Side-chain edits in a minibinder against chorismate mutase

Target, chorismate mutase: MTTATTTTASPASPVSETTAPASPEAEIATARERIDALDAEIIALVRERMAVSATVQEARIAGGGRRVHLSREMEILTRFRTELGGHGTTLAMTLLELSRGRV

Starting binder, 93 residues: GKKRLRDLAKNIKELQEDLETLKISVPAAEQPLADIKKNGDPKSPATQEAVSDATDLVAGNKFLYRQYRSELDETIAEYKEEEAWVAANGKNS

Here is the predicted structure of the unmutated complex.
């Protein structure tokens, strides 16, 4: 296992010195770039979750068990609702559907 | 083989029990939503948030019911296929 962390420095960074203030358009463009990067991370995590879920399902099937377990899935829905508020359940439902789509 | 049939039968029973739980939990989630809509102040932000939260919970319970219904149907189909295979090839497992 690597300890690869993001040892990036924070920034400590850097920066800026006396520069002119960014224009609103520049600030929006920077925020959009950050959002795009976050979206890429979210997509990667969803794909990783799907792969891990597939290995769990394969192990359960190999042992003769079921692919789905109600108490576990209720826990997942509850956690997303609790952490993300009103749309959290919908997000979790989508993640569970993506995990079943593996078959 | 016979072991797979036993495993599938056990899985079918467990899915039926999960569906019985969900037949209770869906209406149990629907009742508070109905109560909030009936009794709450629809212009209150707190009421609007409570409606959103309760709607989300109802949606989650209904989703699980459909998912588990589908899984039960698929498991029953697997059982029937395995049963037919065993009847045709029982000595080979």
């Amino acid at each position: 296992m690597t300890t690869a962390t993001t040892t990036t420095a924070s920034p400590a960074s850097p920066v800026s010195e006396t520069t002119a203030p960014a224009s609103p358009e520049a600030e929006i463009a920077t925020a959009r770039e950050r959002i795009d990067a976050l979206d890429a991370e979210i997509i990667a995590l969803v794909r990783e979750r799907m792969a891990v879920s597939a290995t769990v399902q394969e192990a359960r099937i190999a042992g003769g068990g079921r692919r789905v377990h109600l108490s576990r899935e209720m826990e997942i829905l509850t956690r997303f609702r609790t952490e993300l508020g009103g749309h959290g359940t919908t997000l979790a439902m989508t993640l569970l559907e993506l995990s079943r789509g593996r078959v | 083989g016979k072991k797979r049939l036993r495993d599938l039968a056990k899985n079918i029973k467990e899915l039926q029990e999960d569906l019985e739980t969900l037949k209770i939990s869906v209406p149990a989630a629907e009742q508070p939503l109905a109560d909030i809509k009936k009794n709450g102040d629809p212009k209150s932000p707190a009421t609007q948030e409570a409606v959103s939260d309760a709607t989300d919970l109802v949606a989650g319970n209904k989703f699980l019911y459909r998912q588990y219904r589908s899984e039960l149907d698929e498991t029953i189909a697997e059982y029937k296929e395995e049963e037919a295979w065993v009847a045709a090839n029982g000595k080979n497992s």

The site on the target includes a loop from Gly64 to His69 and the helical surface after it, where Leu70, Met74, Leu77 and Met93 offer nonpolar side chains. Its charged residues include Arg66, Arg67, Glu73, Arg81, Glu97 and Arg100. Binder helix 1 lies along the loop and target Leu70, while helix 2 covers the helical surface and also reaches the loop.

All structures and binding outcomes here are computed predictions, and none has been measured. Each variant adds one edit to the baseline, meaning the best design up to that point.

The first variant, E71F in helix 2, is predicted to be harmless, leaving the starting design as the baseline. Binder Glu71 forms salt bridges with target Arg67 and Arg100 and touches Val68. Phenylalanine gives up the charge pairing and the Val68 contact but lies against both arginines. An aromatic ring can interact favorably with arginine, which may offset the loss.

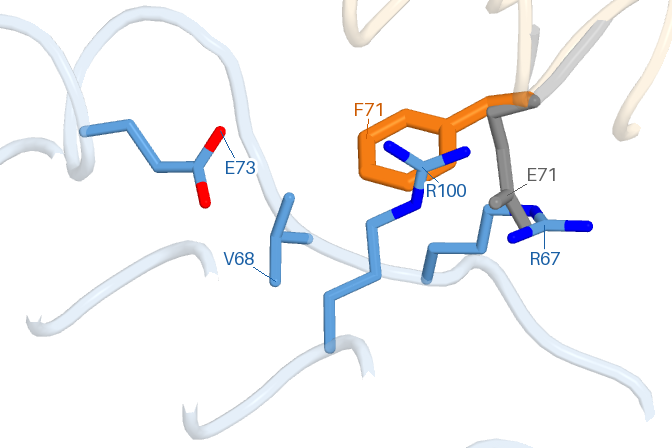
E71F beside target Arg67, Val68 and Arg100, with the old side chain in gray, the new one in orange and target residues in blue. These views use one predicted model apiece and draw its polar contacts as dashes; the text counts only contacts that most of the models share.

D7Y, in helix 1, makes no appreciable predicted difference and is not kept. Both side chains rest against target Gly64. The tyrosine adds a hydrogen bond to the backbone of target Gly65, but binder Asn11 loses its bond to the Gly64 backbone, so this looks like an even trade.

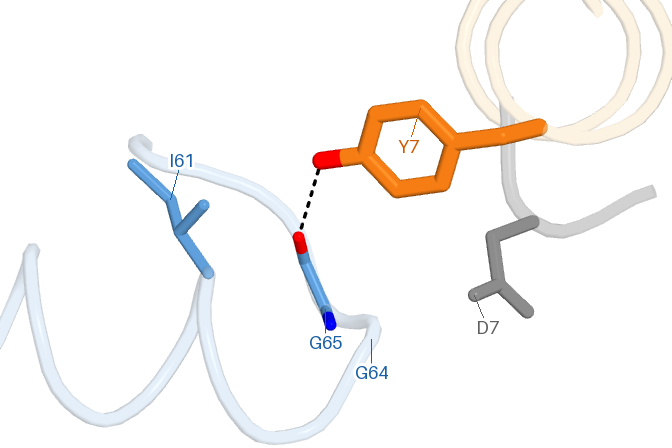
D7Y with target Ile61, Gly64 and Gly65.

In helix 2, E74W is predicted to be harmless too, and the baseline stays. Binder Glu74 pairs with target Arg67 and Arg100, whereas tryptophan leans on target Arg102 instead. Either those salt bridges contribute little or the new contact makes up for them.

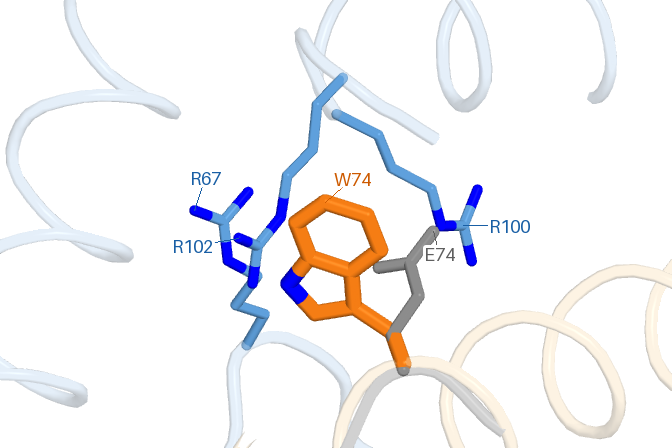
E74W with target Arg67, Arg100 and Arg102.

The helix 1 edit S25E comes out neutral in the prediction and is left behind. Binder Ser25 only grazes target Met74, and glutamate finds no consistent partner, which suggests a position on the margin of the interface.

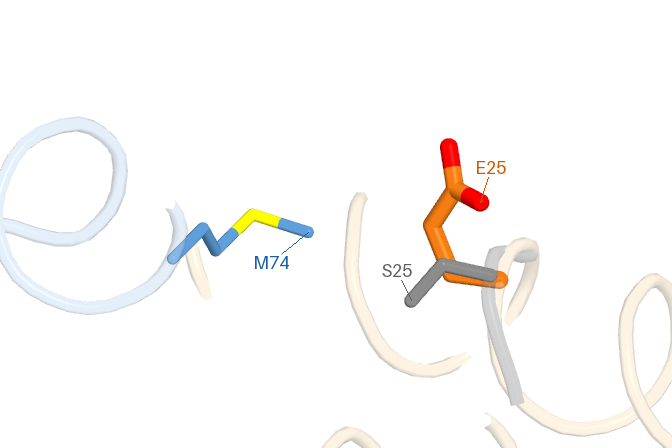
S25E and target Met74.

D56K, in helix 2, is predicted to be helpful, and this variant becomes the baseline. Binder Asp56 sits against target Gly86 and Thr89, hydrogen bonding to the threonine's side chain and backbone. Lysine gives up those bonds and lies along target Gly86 and His87. Its longer, flexible chain may fit the start of this target helix more comfortably, though the contacts alone do not explain the gain.

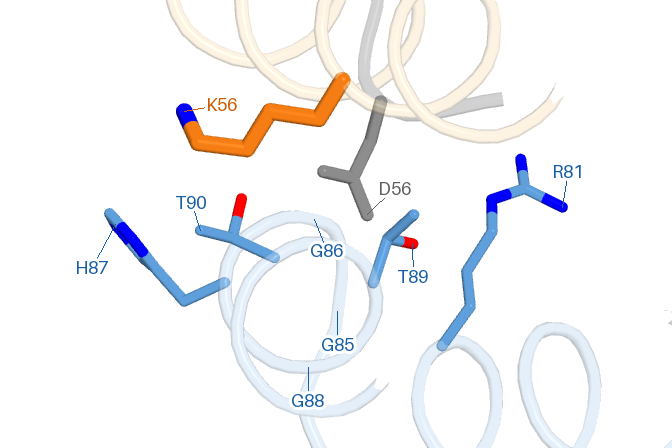
D56K near target Gly86, His87 and Thr89.

With L22K in helix 1, the predicted effect is very harmful, and the edit is rejected. Binder Leu22 makes a hydrophobic contact with target Leu70. The lysine variant cannot be placed reliably on the target, so there are no new contacts to interpret. A plausible cause is the cost of moving a charged group out of water and against a nonpolar patch.

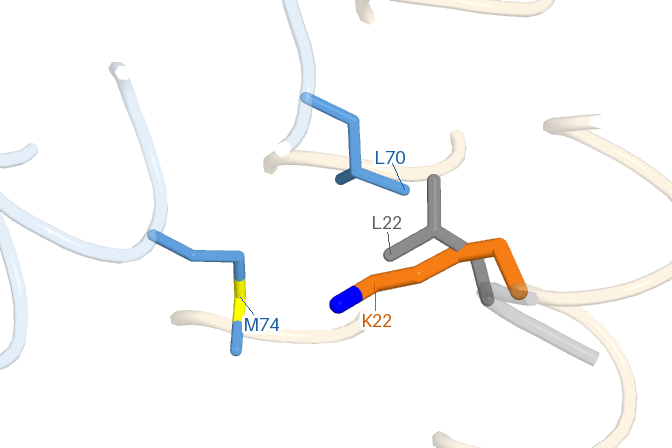
L22K with target Leu70 and Met74.

L15R, also in helix 1, is predicted to be harmful and is dropped. Leucine and arginine both lie against target Arg66, but in the variant, binder Leu64 loses touch with target Met74. Bringing a positive charge to a target loop that already carries Arg66 and Arg67 is probably unfavorable, and the lost nonpolar contact may add to the cost.

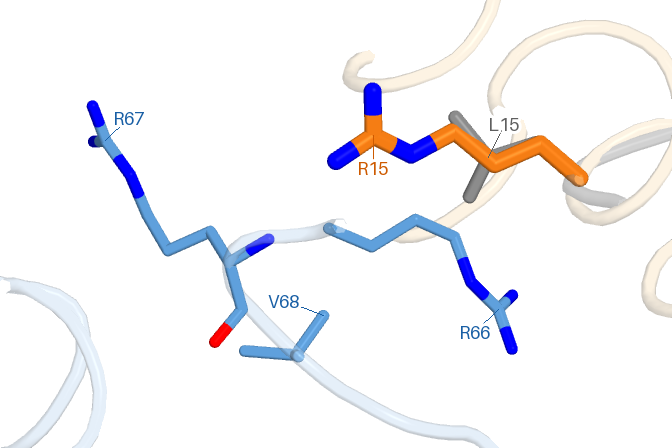
L15R beside target Arg66, Arg67 and Val68.

For Y68P in helix 2, the prediction is strongly harmful, so the tyrosine stays. Binder Tyr68 nestles among target Val68, His69, Leu70 and Glu73, with hydrogen bonds to the Glu73 side chain and the backbone of His69 and Leu70. Proline retains only the Val68 contact. Neighboring binder residues pick up some interactions, but the salt bridges from binder Asp53 to target Arg81 and from binder Glu71 to target Arg67 disappear, as does the contact of binder Lys56 with target His87. Proline also lacks the backbone NH a helix uses, so distortion may compound the loss of the ring.

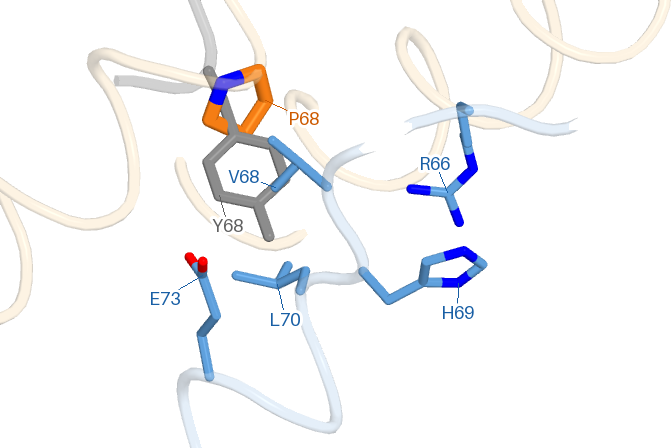
Y68P among target Val68, His69, Leu70 and Glu73.

S70Y, in the same helix, is predicted to be harmless and is not carried forward. Binder Ser70 just brushes target Arg100, and tyrosine makes no lasting contact with the target. The extra bulk apparently has nothing to settle against.

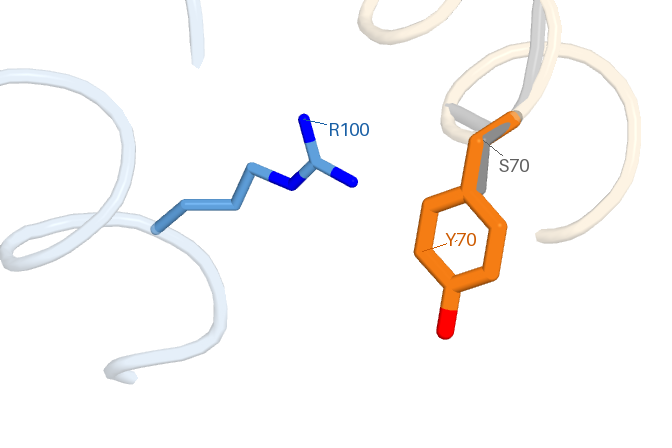
S70Y and target Arg100.

The helix 2 edit G60E has a harmful predicted effect and is discarded. Binder Gly60 makes only glancing contact with target Leu77, Thr89 and Met93. Glutamate reaches target Leu77, forms a salt bridge with Arg81 and hydrogen bonds to Thr89, while binder Asn11 gains a bond to the target Gly65 backbone. However, binder Asp53 loses its own bridge to Arg81, and binder Lys56 leaves target His87. The glutamate may be crowding a tight space and competing for an arginine that already has a partner.

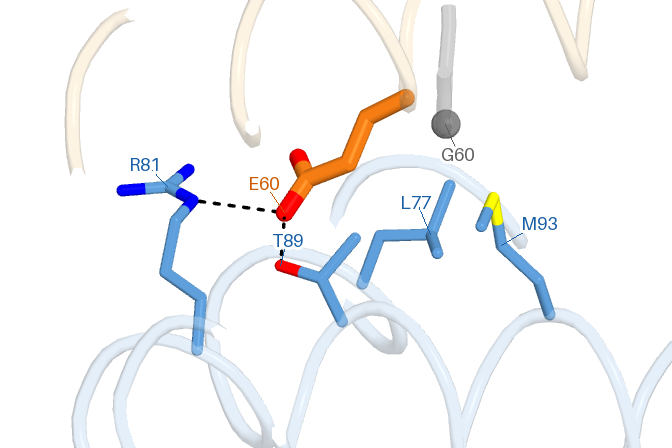
G60E facing target Leu77, Arg81, Thr89 and Met93.

E71R, in helix 2, is predicted to be harmful, and the baseline keeps its glutamate. Arginine trades the bridges to target Arg67 and Arg100 for one to target Glu73, placing its positive charge near Arg100. Binder Asn11 and Leu15 also lose contacts with the target loop. Since uncharged phenylalanine is tolerated here, repulsion is a likelier cause than the missing glutamate.

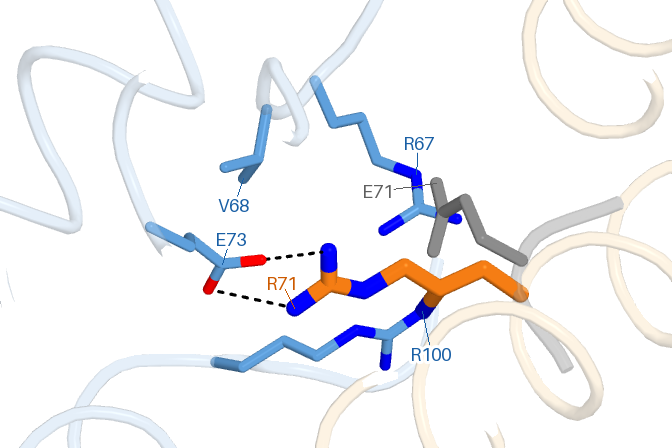
E71R with target Arg67, Glu73 and Arg100.

F63E, also in helix 2, is computed to be harmless but is not adopted. Binder Phe63 covers target Met93, Leu96 and Glu97, whereas glutamate keeps Met93 and sits near the like charge of Glu97. Binder Leu64 meanwhile exchanges target Met74 for Met93. These changes look unfavorable on balance, and they leave the tolerance unexplained.

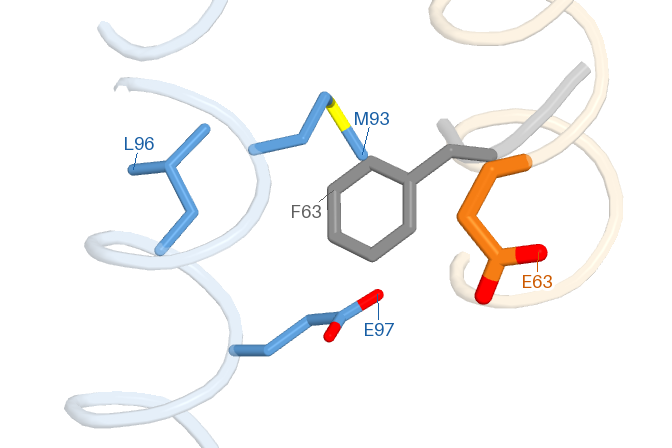
F63E beside target Met93, Leu96 and Glu97.

The prediction for L57W in helix 2 is helpful, and the edit joins D56K in the baseline. Binder Leu57 touches only target Arg81. Tryptophan keeps that contact and spreads across target Met74, Leu77, Thr78 and Thr89. Its broad indole ring likely buries a largely nonpolar surface that leucine is too small to reach.

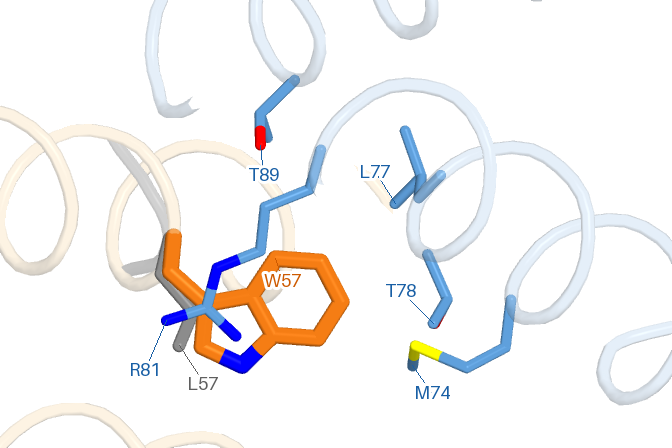
L57W with target Met74, Leu77, Thr78, Arg81 and Thr89.

L15Y, in helix 1, is predicted to be helpful and is added to the baseline. Tyrosine preserves the leucine's contact with target Arg66 and adds a hydrogen bond to the backbone of target Arg67. Elsewhere, binder Leu64 gains contact with target Leu70, and binder Glu71 fits less closely against Arg67. Set beside L15R, this suggests that the loop welcomes a side chain able to bond to its backbone without bringing more positive charge.

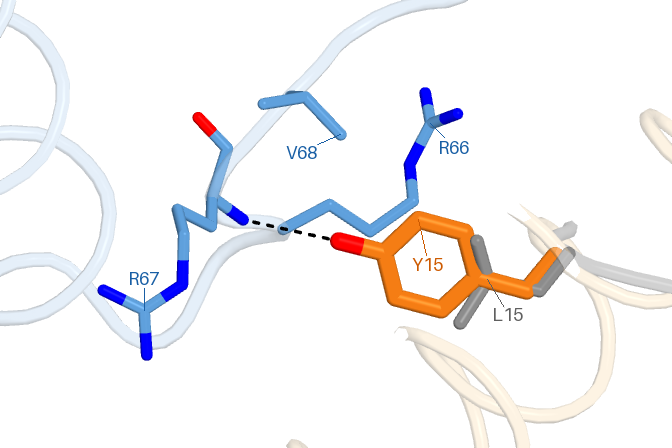
L15Y beside target Arg66, Arg67 and Val68.

Back in helix 2, D53Y leaves the prediction about level, and the baseline is unchanged. Binder Asp53 has a salt bridge with target Arg81 and a hydrogen bond to the target Gly86 backbone. Tyrosine instead rests on target Arg81 and Gly85, apparently replacing polar interactions with surface contact of similar worth.

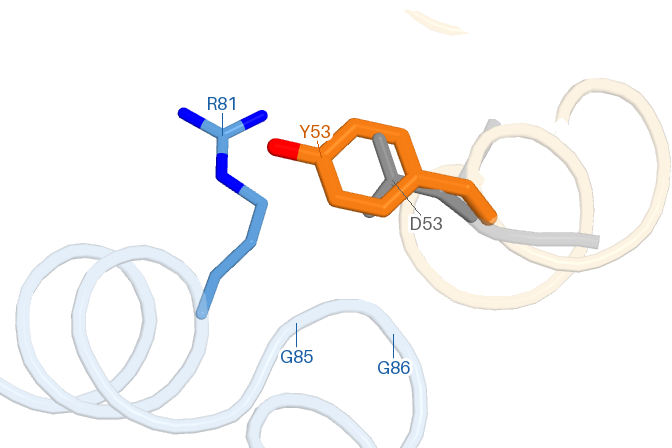
D53Y near target Arg81, Gly85 and Gly86.

Q67M, in helix 2, is predicted to be harmless and is not retained. Binder Gln67 touches target Arg100, and methionine extends that to target Val68 and Glu73. Nearby contacts reshuffle: binder Tyr15, Leu64 and Ser70 gain interactions, while binder Leu64 draws away from target Leu70 and binder Tyr68 sits less snugly on target Glu73. The gains and losses seem to cancel.

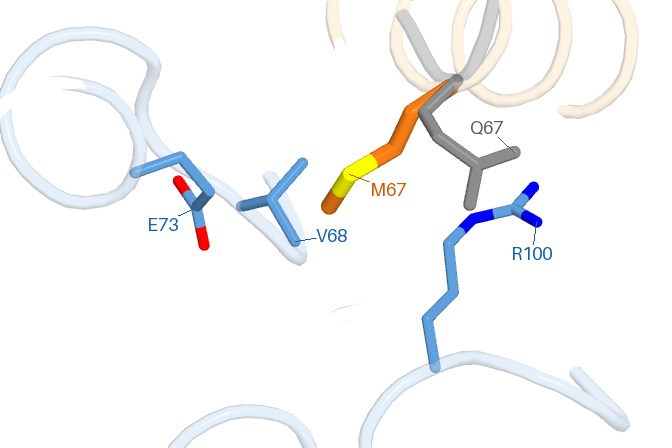
Q67M with target Val68, Glu73 and Arg100.

The best design of the series is L15Y+D56K+L57W, which is predicted to be far better than the start and has a confidently modelled interface.

Its sequence is: GKKRLRDLAKNIKEYQEDLETLKISVPAAEQPLADIKKNGDPKSPATQEAVSDATKWVAGNKFLYRQYRSELDETIAEYKEEEAWVAANGKNS

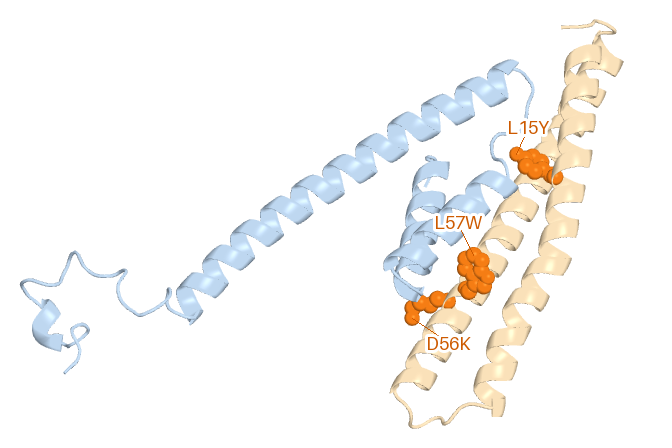
The whole complex, with the target in pale blue, the binder in pale orange and the side chains of L15Y+D56K+L57W as orange spheres.

Against this target, the predictions favor aromatic and nonpolar side chains at a few binder positions. Tyr68 provides a ring and hydrogen bonds where the target loop meets the helix, Trp57 covers the surface around target Met74 and Leu77, and Leu22 gives target Leu70 a hydrophobic partner. Tyrosine is preferred at binder position 15, where it reaches the loop backbone, and lysine is preferred to aspartate at 56. Binder Glu14 and Asp18 pair with target Arg66, though no variant tests their importance. Binder positions 7, 25, 53, 63, 67, 70 and 74 each accept the one replacement tried, without benefit.

The predictions disfavor positive charge at binder positions 15 and 71, close to the target's arginines, and glutamate in place of the small Gly60. Above all, they argue against lysine at binder position 22 and proline at 68.